The target is a VRR-NUC domain-containing protein from Microbacteriaceae: MSMGKPENYVESYLYSRVRASGGLCLKFMSSISGVPDRIVILAGRTVFVETKALGKKPRKLQLVRFNEMRVAGADVRVIDSRELVEELISELLASSSGSSTLRAVA

The starting binder is an antibody Fv: VH: QVQLQESGAGLVKPSETLSLTCGVAGGSINNGLSSWIRQPPGKGLEWIGEIHASGSTSYNPSLKSRVTISVDTSKSQFSLKLSSVTAADTAVYYCARSDYWTRGFGTFPYWGQGTLVTVSS VL: DIQMTQSPSILSASVGDRVTITCRASQSIDIVLAWYQQKPGKAPTLVIYSGTNLHSGVPSRFSGTESGTEFTLTISSLQPDDFATYYCQQYDDDPITFGQGTKLEIK

The predicted pose of the binder on its target:
Amino acid sequence: MSMGKPENYVESYLYSRVRASGGLCLKFMSSISGVPDRIVILAGRTVFVETKALGKKPRKLQLVRFNEMRVAGADVRVIDSRELVEELISELLASSSGSSTLRAVA
Amino acid sequence: QVQLQESGAGLVKPSETLSLTCGVAGGSINNGLSSWIRQPPGKGLEWIGEIHASGSTSYNPSLKSRVTISVDTSKSQFSLKLSSVTAADTAVYYCARSDYWTRGFGTFPYWGQGTLVTVSS
Amino acid sequence: DIQMTQSPSILSASVGDRVTITCRASQSIDIVLAWYQQKPGKAPTLVIYSGTNLHSGVPSRFSGTESGTEFTLTISSLQPDDFATYYCQQYDDDPITFGQGTKLEIK
Repeated sequence: MSMGKPENYVESYLYSRVRASGGLCLKFMSSISGVPDRIVILAGRTVFVETKALGKKPRKLQLVRFNEMRVAGADVRVIDSRELVEELISELLASSSGSSTLRAVA
Repeated sequence: QVQLQESGAGLVKPSETLSLTCGVAGGSINNGLSSWIRQPPGKGLEWIGEIHASGSTSYNPSLKSRVTISVDTSKSQFSLKLSSVTAADTAVYYCARSDYWTRGFGTFPYWGQGTLVTVSS
Repeated sequence: DIQMTQSPSILSASVGDRVTITCRASQSIDIVLAWYQQKPGKAPTLVIYSGTNLHSGVPSRFSGTESGTEFTLTISSLQPDDFATYYCQQYDDDPITFGQGTKLEIK
């Protein structure tokens, strides 16, 4: 039985890579069950992140809650690999170079 | 935008193995699950199974003993093998993908065009 | 396995009609249901996700509802482009399962 790829394998990598890129990876707590584990703030973006063990799907309650959050306008991501952590970080850093207009309005 | 394209032989003899490949373009094979879904002529849709980029699979129990789905992340491709085919396996075969980061995770917003595979002697 | 039962199997209607297609799950799936439209010779296209949410680009005449284990797809004023076969799909648990389909035909 392989013991080497639990959920914290991805979560700790997310934390480290976000911090190394100049962002914050905060624990998200709610009285309502099924919310994502983390808030990632990087390059002017705020993203809710649920990390999963390799290839594990969100549970039913999580699917319901993530949908509610997304409909309300939240950016919610599921990440179940270190490769996907890198893709998220690359996307966030790239979008900050092109998204200055939104900050100007606010 | 994610684009999917099935390829493989359209005619397979009974008792042989059906083999298809799906190429994934315009998106990351790591971001979501890759699925095979089939539809016999004039009938409904049947989910065959899915694969994660790590190689982890889930199969429809009705087909599990005959199905192998595999992935090659370096080629951005995933494939289907269905062994010991009979006339009942004649169908249009679709590759489809869900996306972890779009709304409606677990649905299939991306489909290939489908390919008819006929099992005939 | 979660069984999805659609009704009716065939629905005849005219342009301008309000039509409703029903899908019932064999167990609770909350809102974890999608609807697809399929035209002959084409792949299915996503219409509704999470029971009630319109997929991008879908006309507002389409709507979904949920009540317990019963889900509906409604087209408020049927257009010629809407004649197709419709499938529901649960995505709460594996295996992923579809309803058997509802063919919507011109009367």

The site combines a target strand (Arg77 to Ile79), helical stretches from Lys60 to Val71 and from Glu83 to Glu91, and loop residues including Leu54 to Pro58 and Asp80. The antibody's heavy chain (HC) covers the strand, the loops and much of the helical surface, while its light chain (LC) sits mainly along target Lys60, Val64 and Asn67. Numbering runs sequentially along each chain.

All structures and binding changes here are computed predictions, with no measurement to confirm them. Each trial makes one substitution in the parent sequence, meaning the best design so far, and is compared with it.

What happens when LC asparagine 53, in CDR-L2, changes to tyrosine? The variant ranks higher and becomes the parent sequence. The asparagine hydrogen-bonds to target Asn67, whereas the tyrosine rests against target Val71. Covering that nonpolar side chain with a ring seems to outweigh the loss of both the original bond and one from the LC Ser28 backbone to target Lys60.

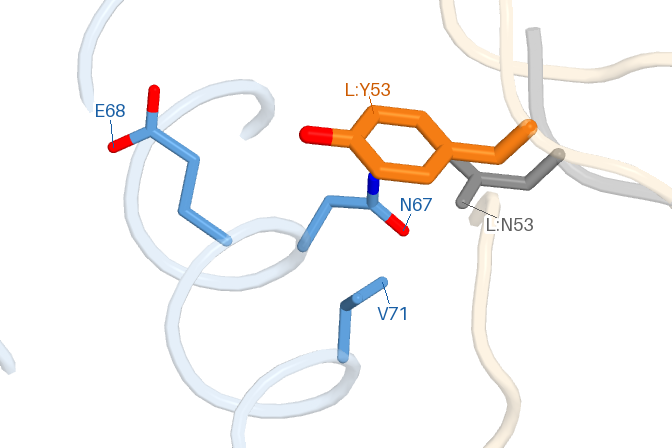
LC asparagine 53 (gray) to tyrosine (orange), with target Asn67, Glu68 and Val71 in blue. In every panel, a dashed line is a polar contact in that particular model; some don't hold up in repeat predictions, and the text doesn't count them.

How does HC tryptophan 101 to valine fare in CDR-H3? It ranks far lower. The tryptophan lies against target Arg77, Ile79, Leu84, Glu87 and Leu88, and hydrogen-bonds to the backbone of target Val78. The valine variant has no reliable modelled pose, plausibly because so small a side chain cannot bridge strand and helix.

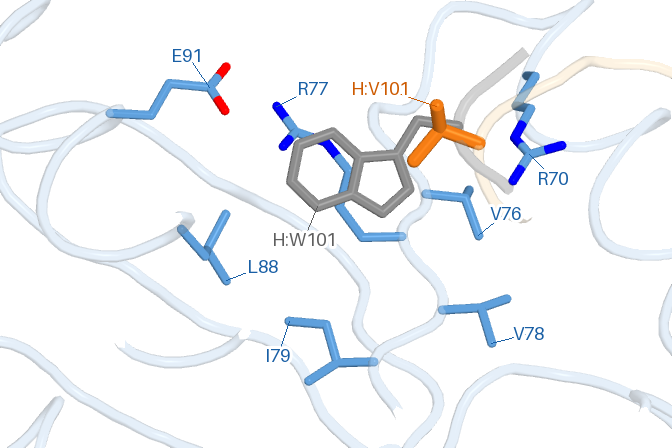
HC tryptophan 101 to valine, with target Arg77, Val78, Ile79 and Leu88.

What about HC tryptophan 101 to phenylalanine? This is predicted to impair binding severely, and the antibody can no longer be placed with confidence. Phenylalanine is aromatic, but it is smaller and lacks the ring NH that bonds to target Val78. Aromatic character alone appears insufficient.

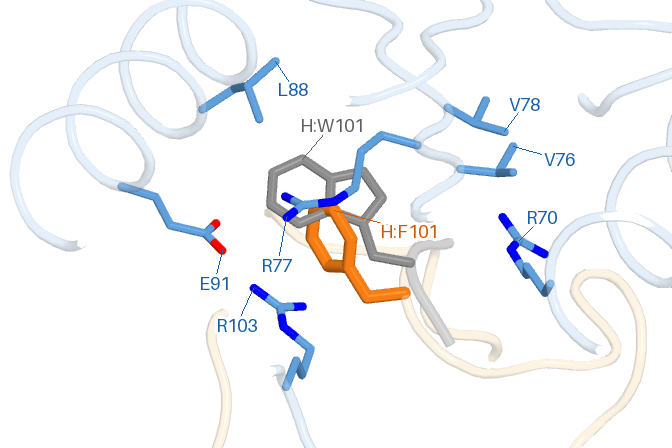
HC tryptophan 101 to phenylalanine, with target Arg77, Val78 and Leu88.

What does HC asparagine 30 to aspartate do in CDR-H1? It is expected to reduce affinity sharply. In the current parent sequence, the asparagine only grazes target Asp80, Glu83, Leu84 and Glu87. The variant gives no dependable pose, but three of those neighbors are acidic, so repulsion of the new negative charge is a reasonable explanation.

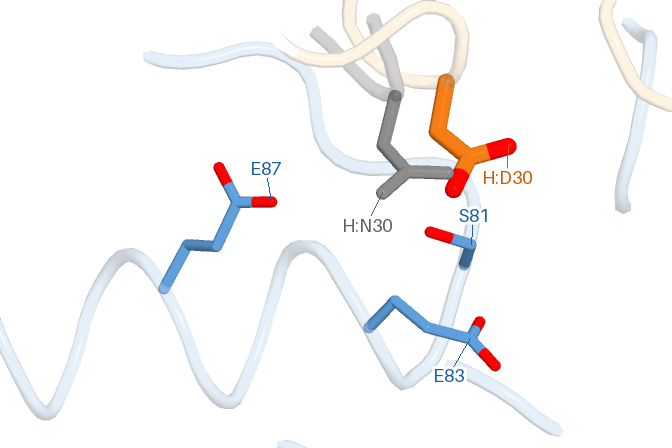
HC asparagine 30 to aspartate, near target Ser81, Glu83 and Glu87.

Where does HC tryptophan 101 to threonine rank? Far lower than the parent sequence, with no trustworthy arrangement of the complex. Threonine can donate a hydrogen bond, but its short, branched side chain probably cannot reach the target Val78 backbone or cover the nearby leucines as tryptophan does.

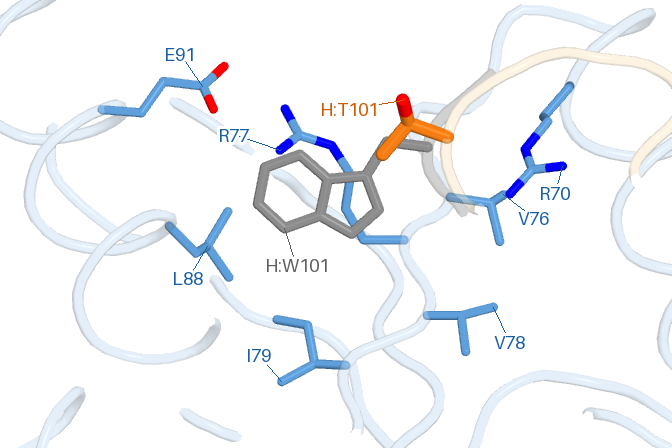
HC tryptophan 101 to threonine, with target Arg77, Val78, Ile79 and Leu88.

How does HC tyrosine 100 to leucine affect CDR-H3? The substitution is predicted to impair binding. Leucine keeps the backbone hydrogen bond to target Arg70 and the contact with target Val78. It gives up the packing against target Asp80 and Leu84 and the hydrogen bond to Asp80, which suggests that the far end of the tyrosine does useful work.

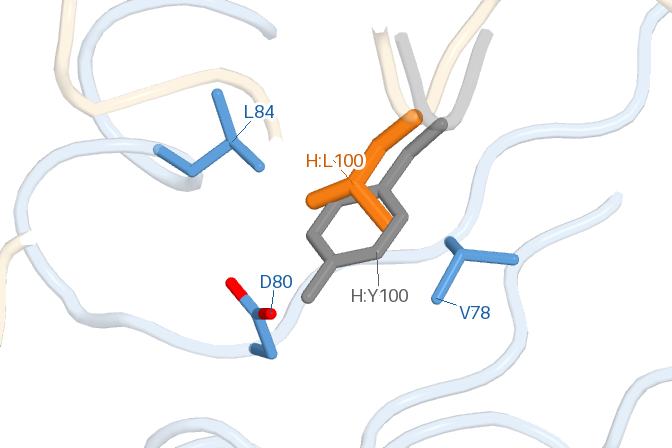
HC tyrosine 100 to leucine, beside target Val78, Asp80 and Leu84.

What follows from HC tryptophan 101 to asparagine? Affinity is expected to fall steeply, and the pose becomes uncertain. The amide offers an NH, as tryptophan does, but little nonpolar surface. It is probably a poor partner for target Ile79, Leu84 and Leu88.

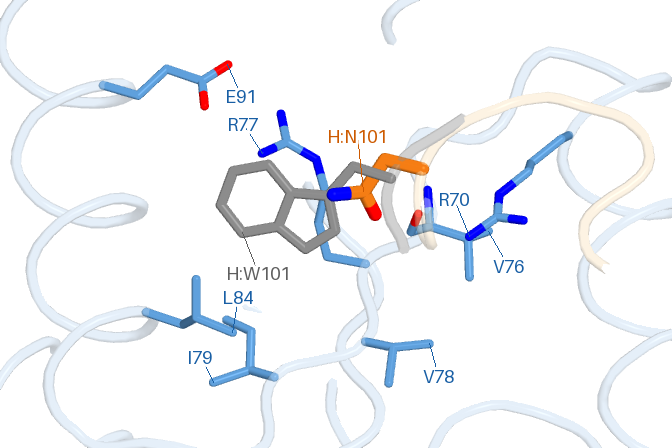
HC tryptophan 101 to asparagine, with target Arg77, Val78, Ile79 and Leu84.

Does LC serine 50 to threonine, in CDR-L2, change the ranking? It ranks about the same, so the parent sequence keeps serine. The serine hydrogen-bonds to target Asn67, while threonine only brushes that residue. This particular bond seems to contribute little.

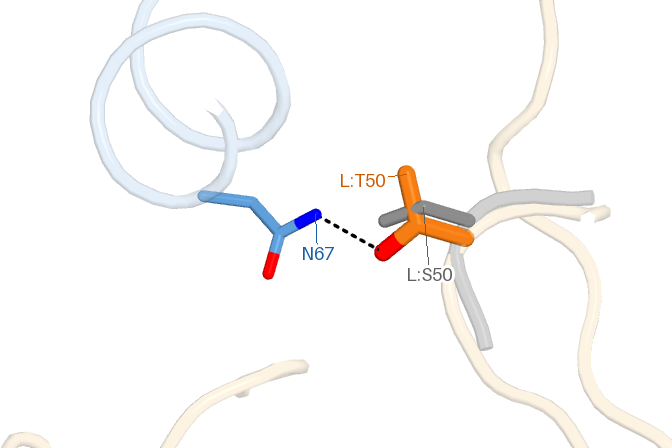
LC serine 50 to threonine, next to target Asn67.

What is the effect of HC tryptophan 101 to aspartate? It ranks far lower, and no convincing pose emerges. The substitution removes the large ring and would put a negative charge near the target's hydrophobic patch and its Glu87 and Glu91. Both effects may hurt, although the neutral replacements show that charge is not needed for a large drop.

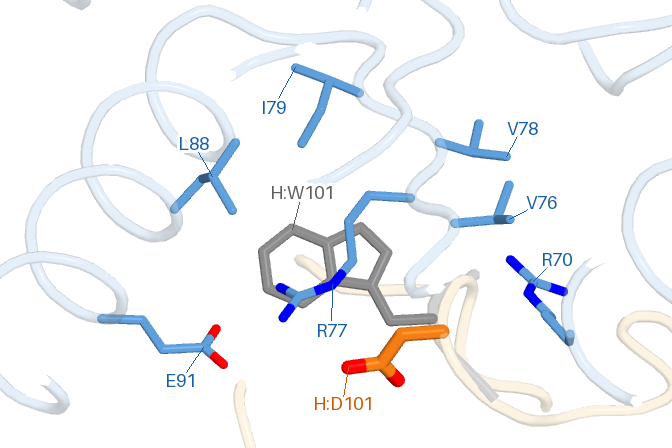
HC tryptophan 101 to aspartate, with target Arg77, Ile79, Leu88 and Glu91.

And LC serine 50 to aspartate? This is expected to reduce affinity. Both serine and aspartate hydrogen-bond to target Asn67, so the contacts do not explain the difference. One possibility is the cost of partly burying a charge, which neither serine nor threonine has to pay.

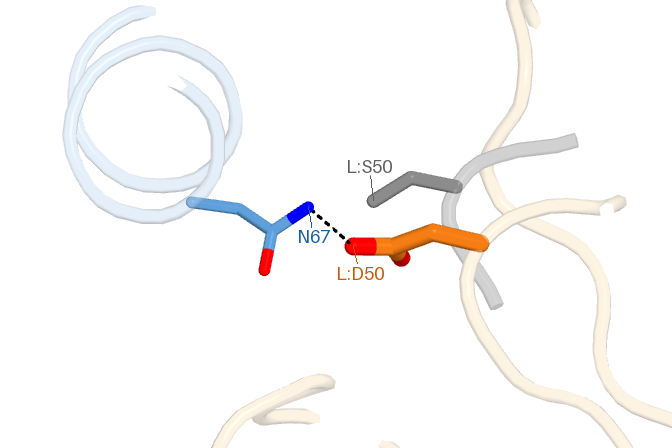
LC serine 50 to aspartate, next to target Asn67.

How does CDR-H1 respond to HC serine 28 to tryptophan? The change is predicted to impair binding greatly. Serine makes a hydrogen bond to target Glu87, while the tryptophan variant cannot be positioned reliably. Losing the small hydroxyl, crowding the helix, or both could be responsible.

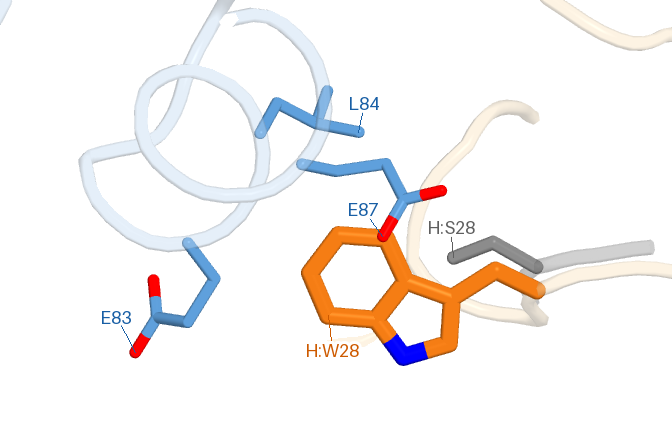
HC serine 28 to tryptophan, near target Glu83, Leu84 and Glu87.

What about HC asparagine 31 to tryptophan, in the same loop? It ranks far lower. The asparagine sits against target Leu84, and the variant yields no clear pose. A leucine might seem a good neighbor for a large ring, but HC Tyr100 and HC Trp101 already touch it, so there may be no room.

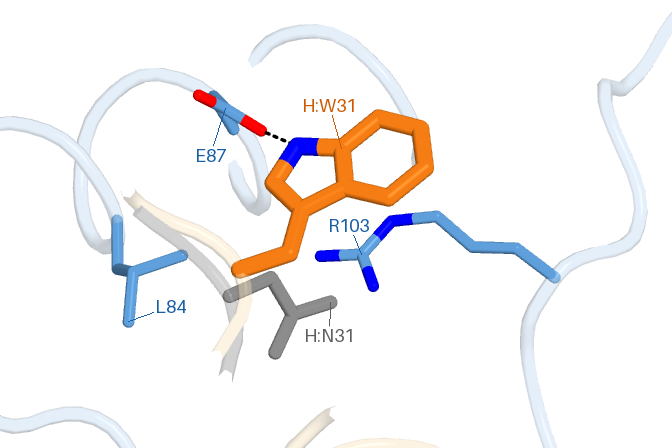
HC asparagine 31 to tryptophan, near target Leu84 and Glu87.

What comes of HC tyrosine 100 to phenylalanine? It is expected to reduce affinity. The ring still lies against target Val78, Asp80 and Leu84, and the backbone still bonds to target Arg70. Only the hydrogen bond to Asp80 disappears. Since leucine loses it too, the tyrosine hydroxyl is a likely reason why the parent sequence ranks above both.

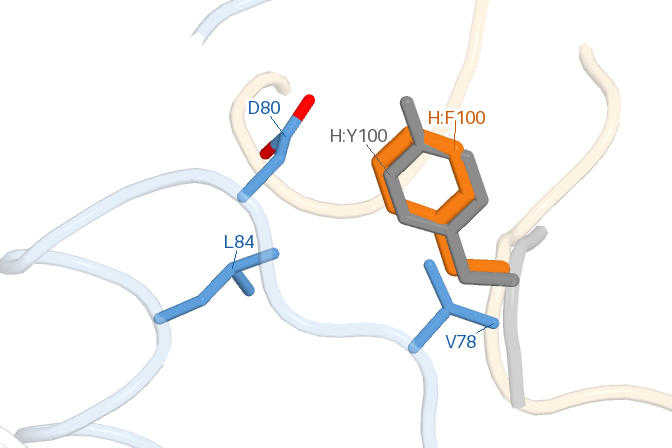
HC tyrosine 100 to phenylalanine, beside target Val78, Asp80 and Leu84.

How does HC leucine 33 to tyrosine fare in CDR-H1? It ranks far higher and is carried forward as the parent sequence. Leucine simply rests on target Lys57. Tyrosine keeps that contact and adds a hydrogen bond to the backbone of target Gly55, while HC Phe105 also comes to lie against Lys57.

Elsewhere, the model loses the salt bridge from LC Asp94 to target Lys57, the bond from LC Ser50 to target Asn67, and the packing of HC His52 against target Asp80. Holding the target loop by both backbone and side chain appears to more than compensate.

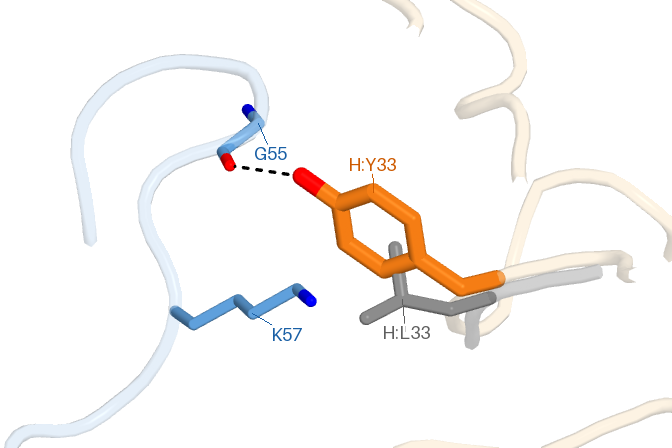
HC leucine 33 to tyrosine, with target Gly55 and Lys57.

What does HC arginine 103 to proline do in CDR-H3? It is predicted to improve binding and joins the parent sequence. Proline stays in contact with target Arg70, though it loses the arginine's hydrogen bond to that residue's backbone. The HC Thr102 backbone also loses its bond to Arg70, while LC Tyr53 gains contact with target Asn67.

The contacts alone do not clearly account for the gain. Proline may stiffen the loop in a suitable shape, and removing a positive charge beside target Arg70 may help.

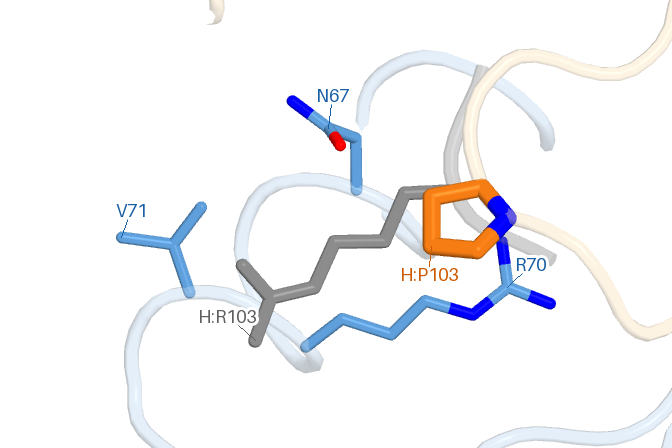
HC arginine 103 to proline, with target Asn67, Arg70 and Val71.

Where does HC phenylalanine 105 to isoleucine, further along CDR-H3, rank? Lower than the parent sequence. Phenylalanine spans target Lys57, Pro58 and Leu63, but isoleucine reaches only the last two, and HC Tyr100 loses contact with target Leu84. The broad ring seems to fill this space better than a branched chain.

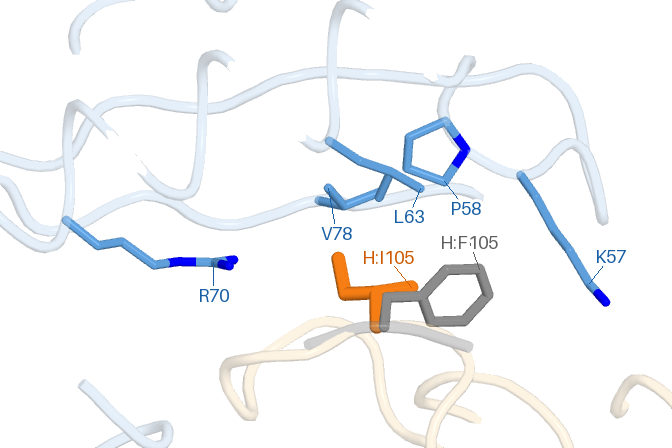
HC phenylalanine 105 to isoleucine, with target Lys57, Pro58 and Leu63.

What happens with HC histidine 52 to asparagine in CDR-H2? It is expected to reduce affinity greatly. Histidine lies against target Leu54 and Gly55 and hydrogen-bonds to target Asp80, whereas asparagine hardly reaches Gly55 or Asp80. HC Phe105 also slips off target Lys57, and LC Tyr53 off target Asn67. The salt bridge from LC Asp94 to Lys57 returns, but apparently cannot make up for the shorter side chain.

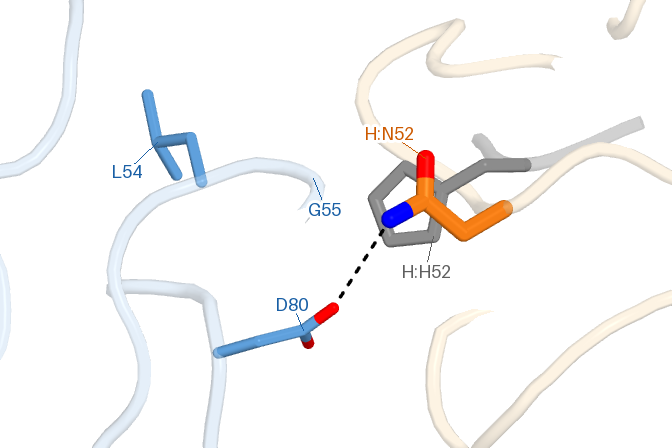
HC histidine 52 to asparagine, near target Leu54, Gly55 and Asp80.

How does HC tryptophan 101 to aspartate fare in the updated parent sequence? Again it ranks far lower, with no reliable pose. The gains at HC positions 33 and 103 do not seem to replace the tryptophan's hold on the target strand and helix.

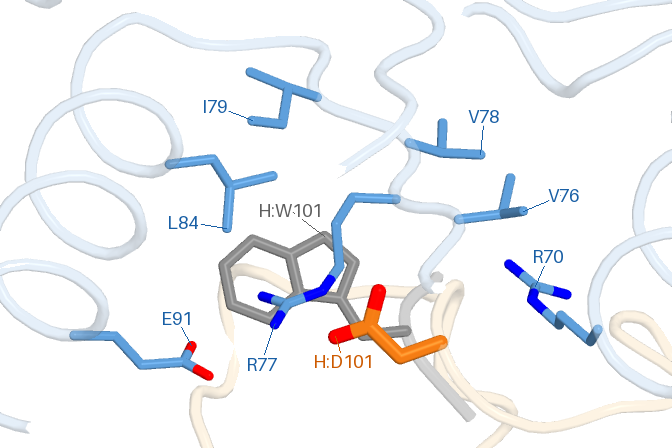
HC tryptophan 101 to aspartate, with target Arg77, Val78, Ile79 and Leu84.

The best design carries LC asparagine 53 to tyrosine, HC leucine 33 to tyrosine and HC arginine 103 to proline. It ranks far higher than the start, and its interface is predicted with confidence.

Its sequence is: VH: QVQLQESGAGLVKPSETLSLTCGVAGGSINNGYSSWIRQPPGKGLEWIGEIHASGSTSYNPSLKSRVTISVDTSKSQFSLKLSSVTAADTAVYYCARSDYWTPGFGTFPYWGQGTLVTVSS VL: DIQMTQSPSILSASVGDRVTITCRASQSIDIVLAWYQQKPGKAPTLVIYSGTYLHSGVPSRFSGTESGTEFTLTISSLQPDDFATYYCQQYDDDPITFGQGTKLEIK

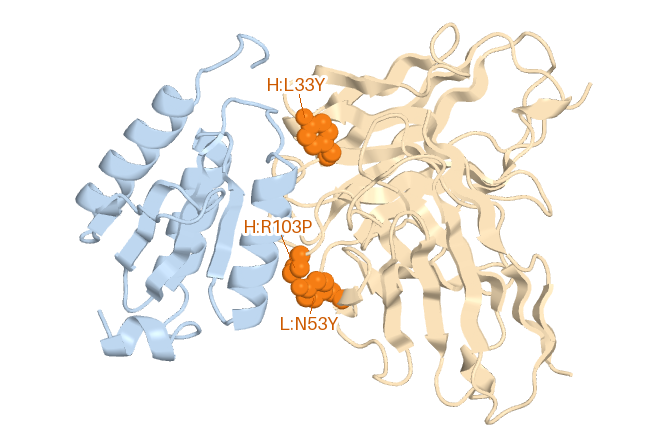
The whole final complex, with the target in pale blue, the binder in pale orange and the side chains that differ from the start as orange spheres.

For this target, the predictions favor an aromatic core whose rings both pack and form hydrogen bonds. HC Trp101 covers the hydrophobic patch between strand and helix while bonding to the target Val78 backbone. HC Tyr100 and HC His52 both bond to target Asp80, and HC Tyr33 holds the target loop at Gly55 and Lys57. Around that core, they favor phenylalanine at HC 105, proline at HC 103, tyrosine at LC 53 over target Val71, and a small neutral residue at LC 50. Salt bridges from HC Glu50 to target Lys57 and from LC Asp92 to target Lys60 also appear in the final model, though no trial tests them.

The predictions argue against shrinking the core rings, removing the HC Tyr100 hydroxyl, placing tryptophan at HC 28 or HC 31, or introducing aspartate at LC 50 or at HC 30, beside the target's acidic residues.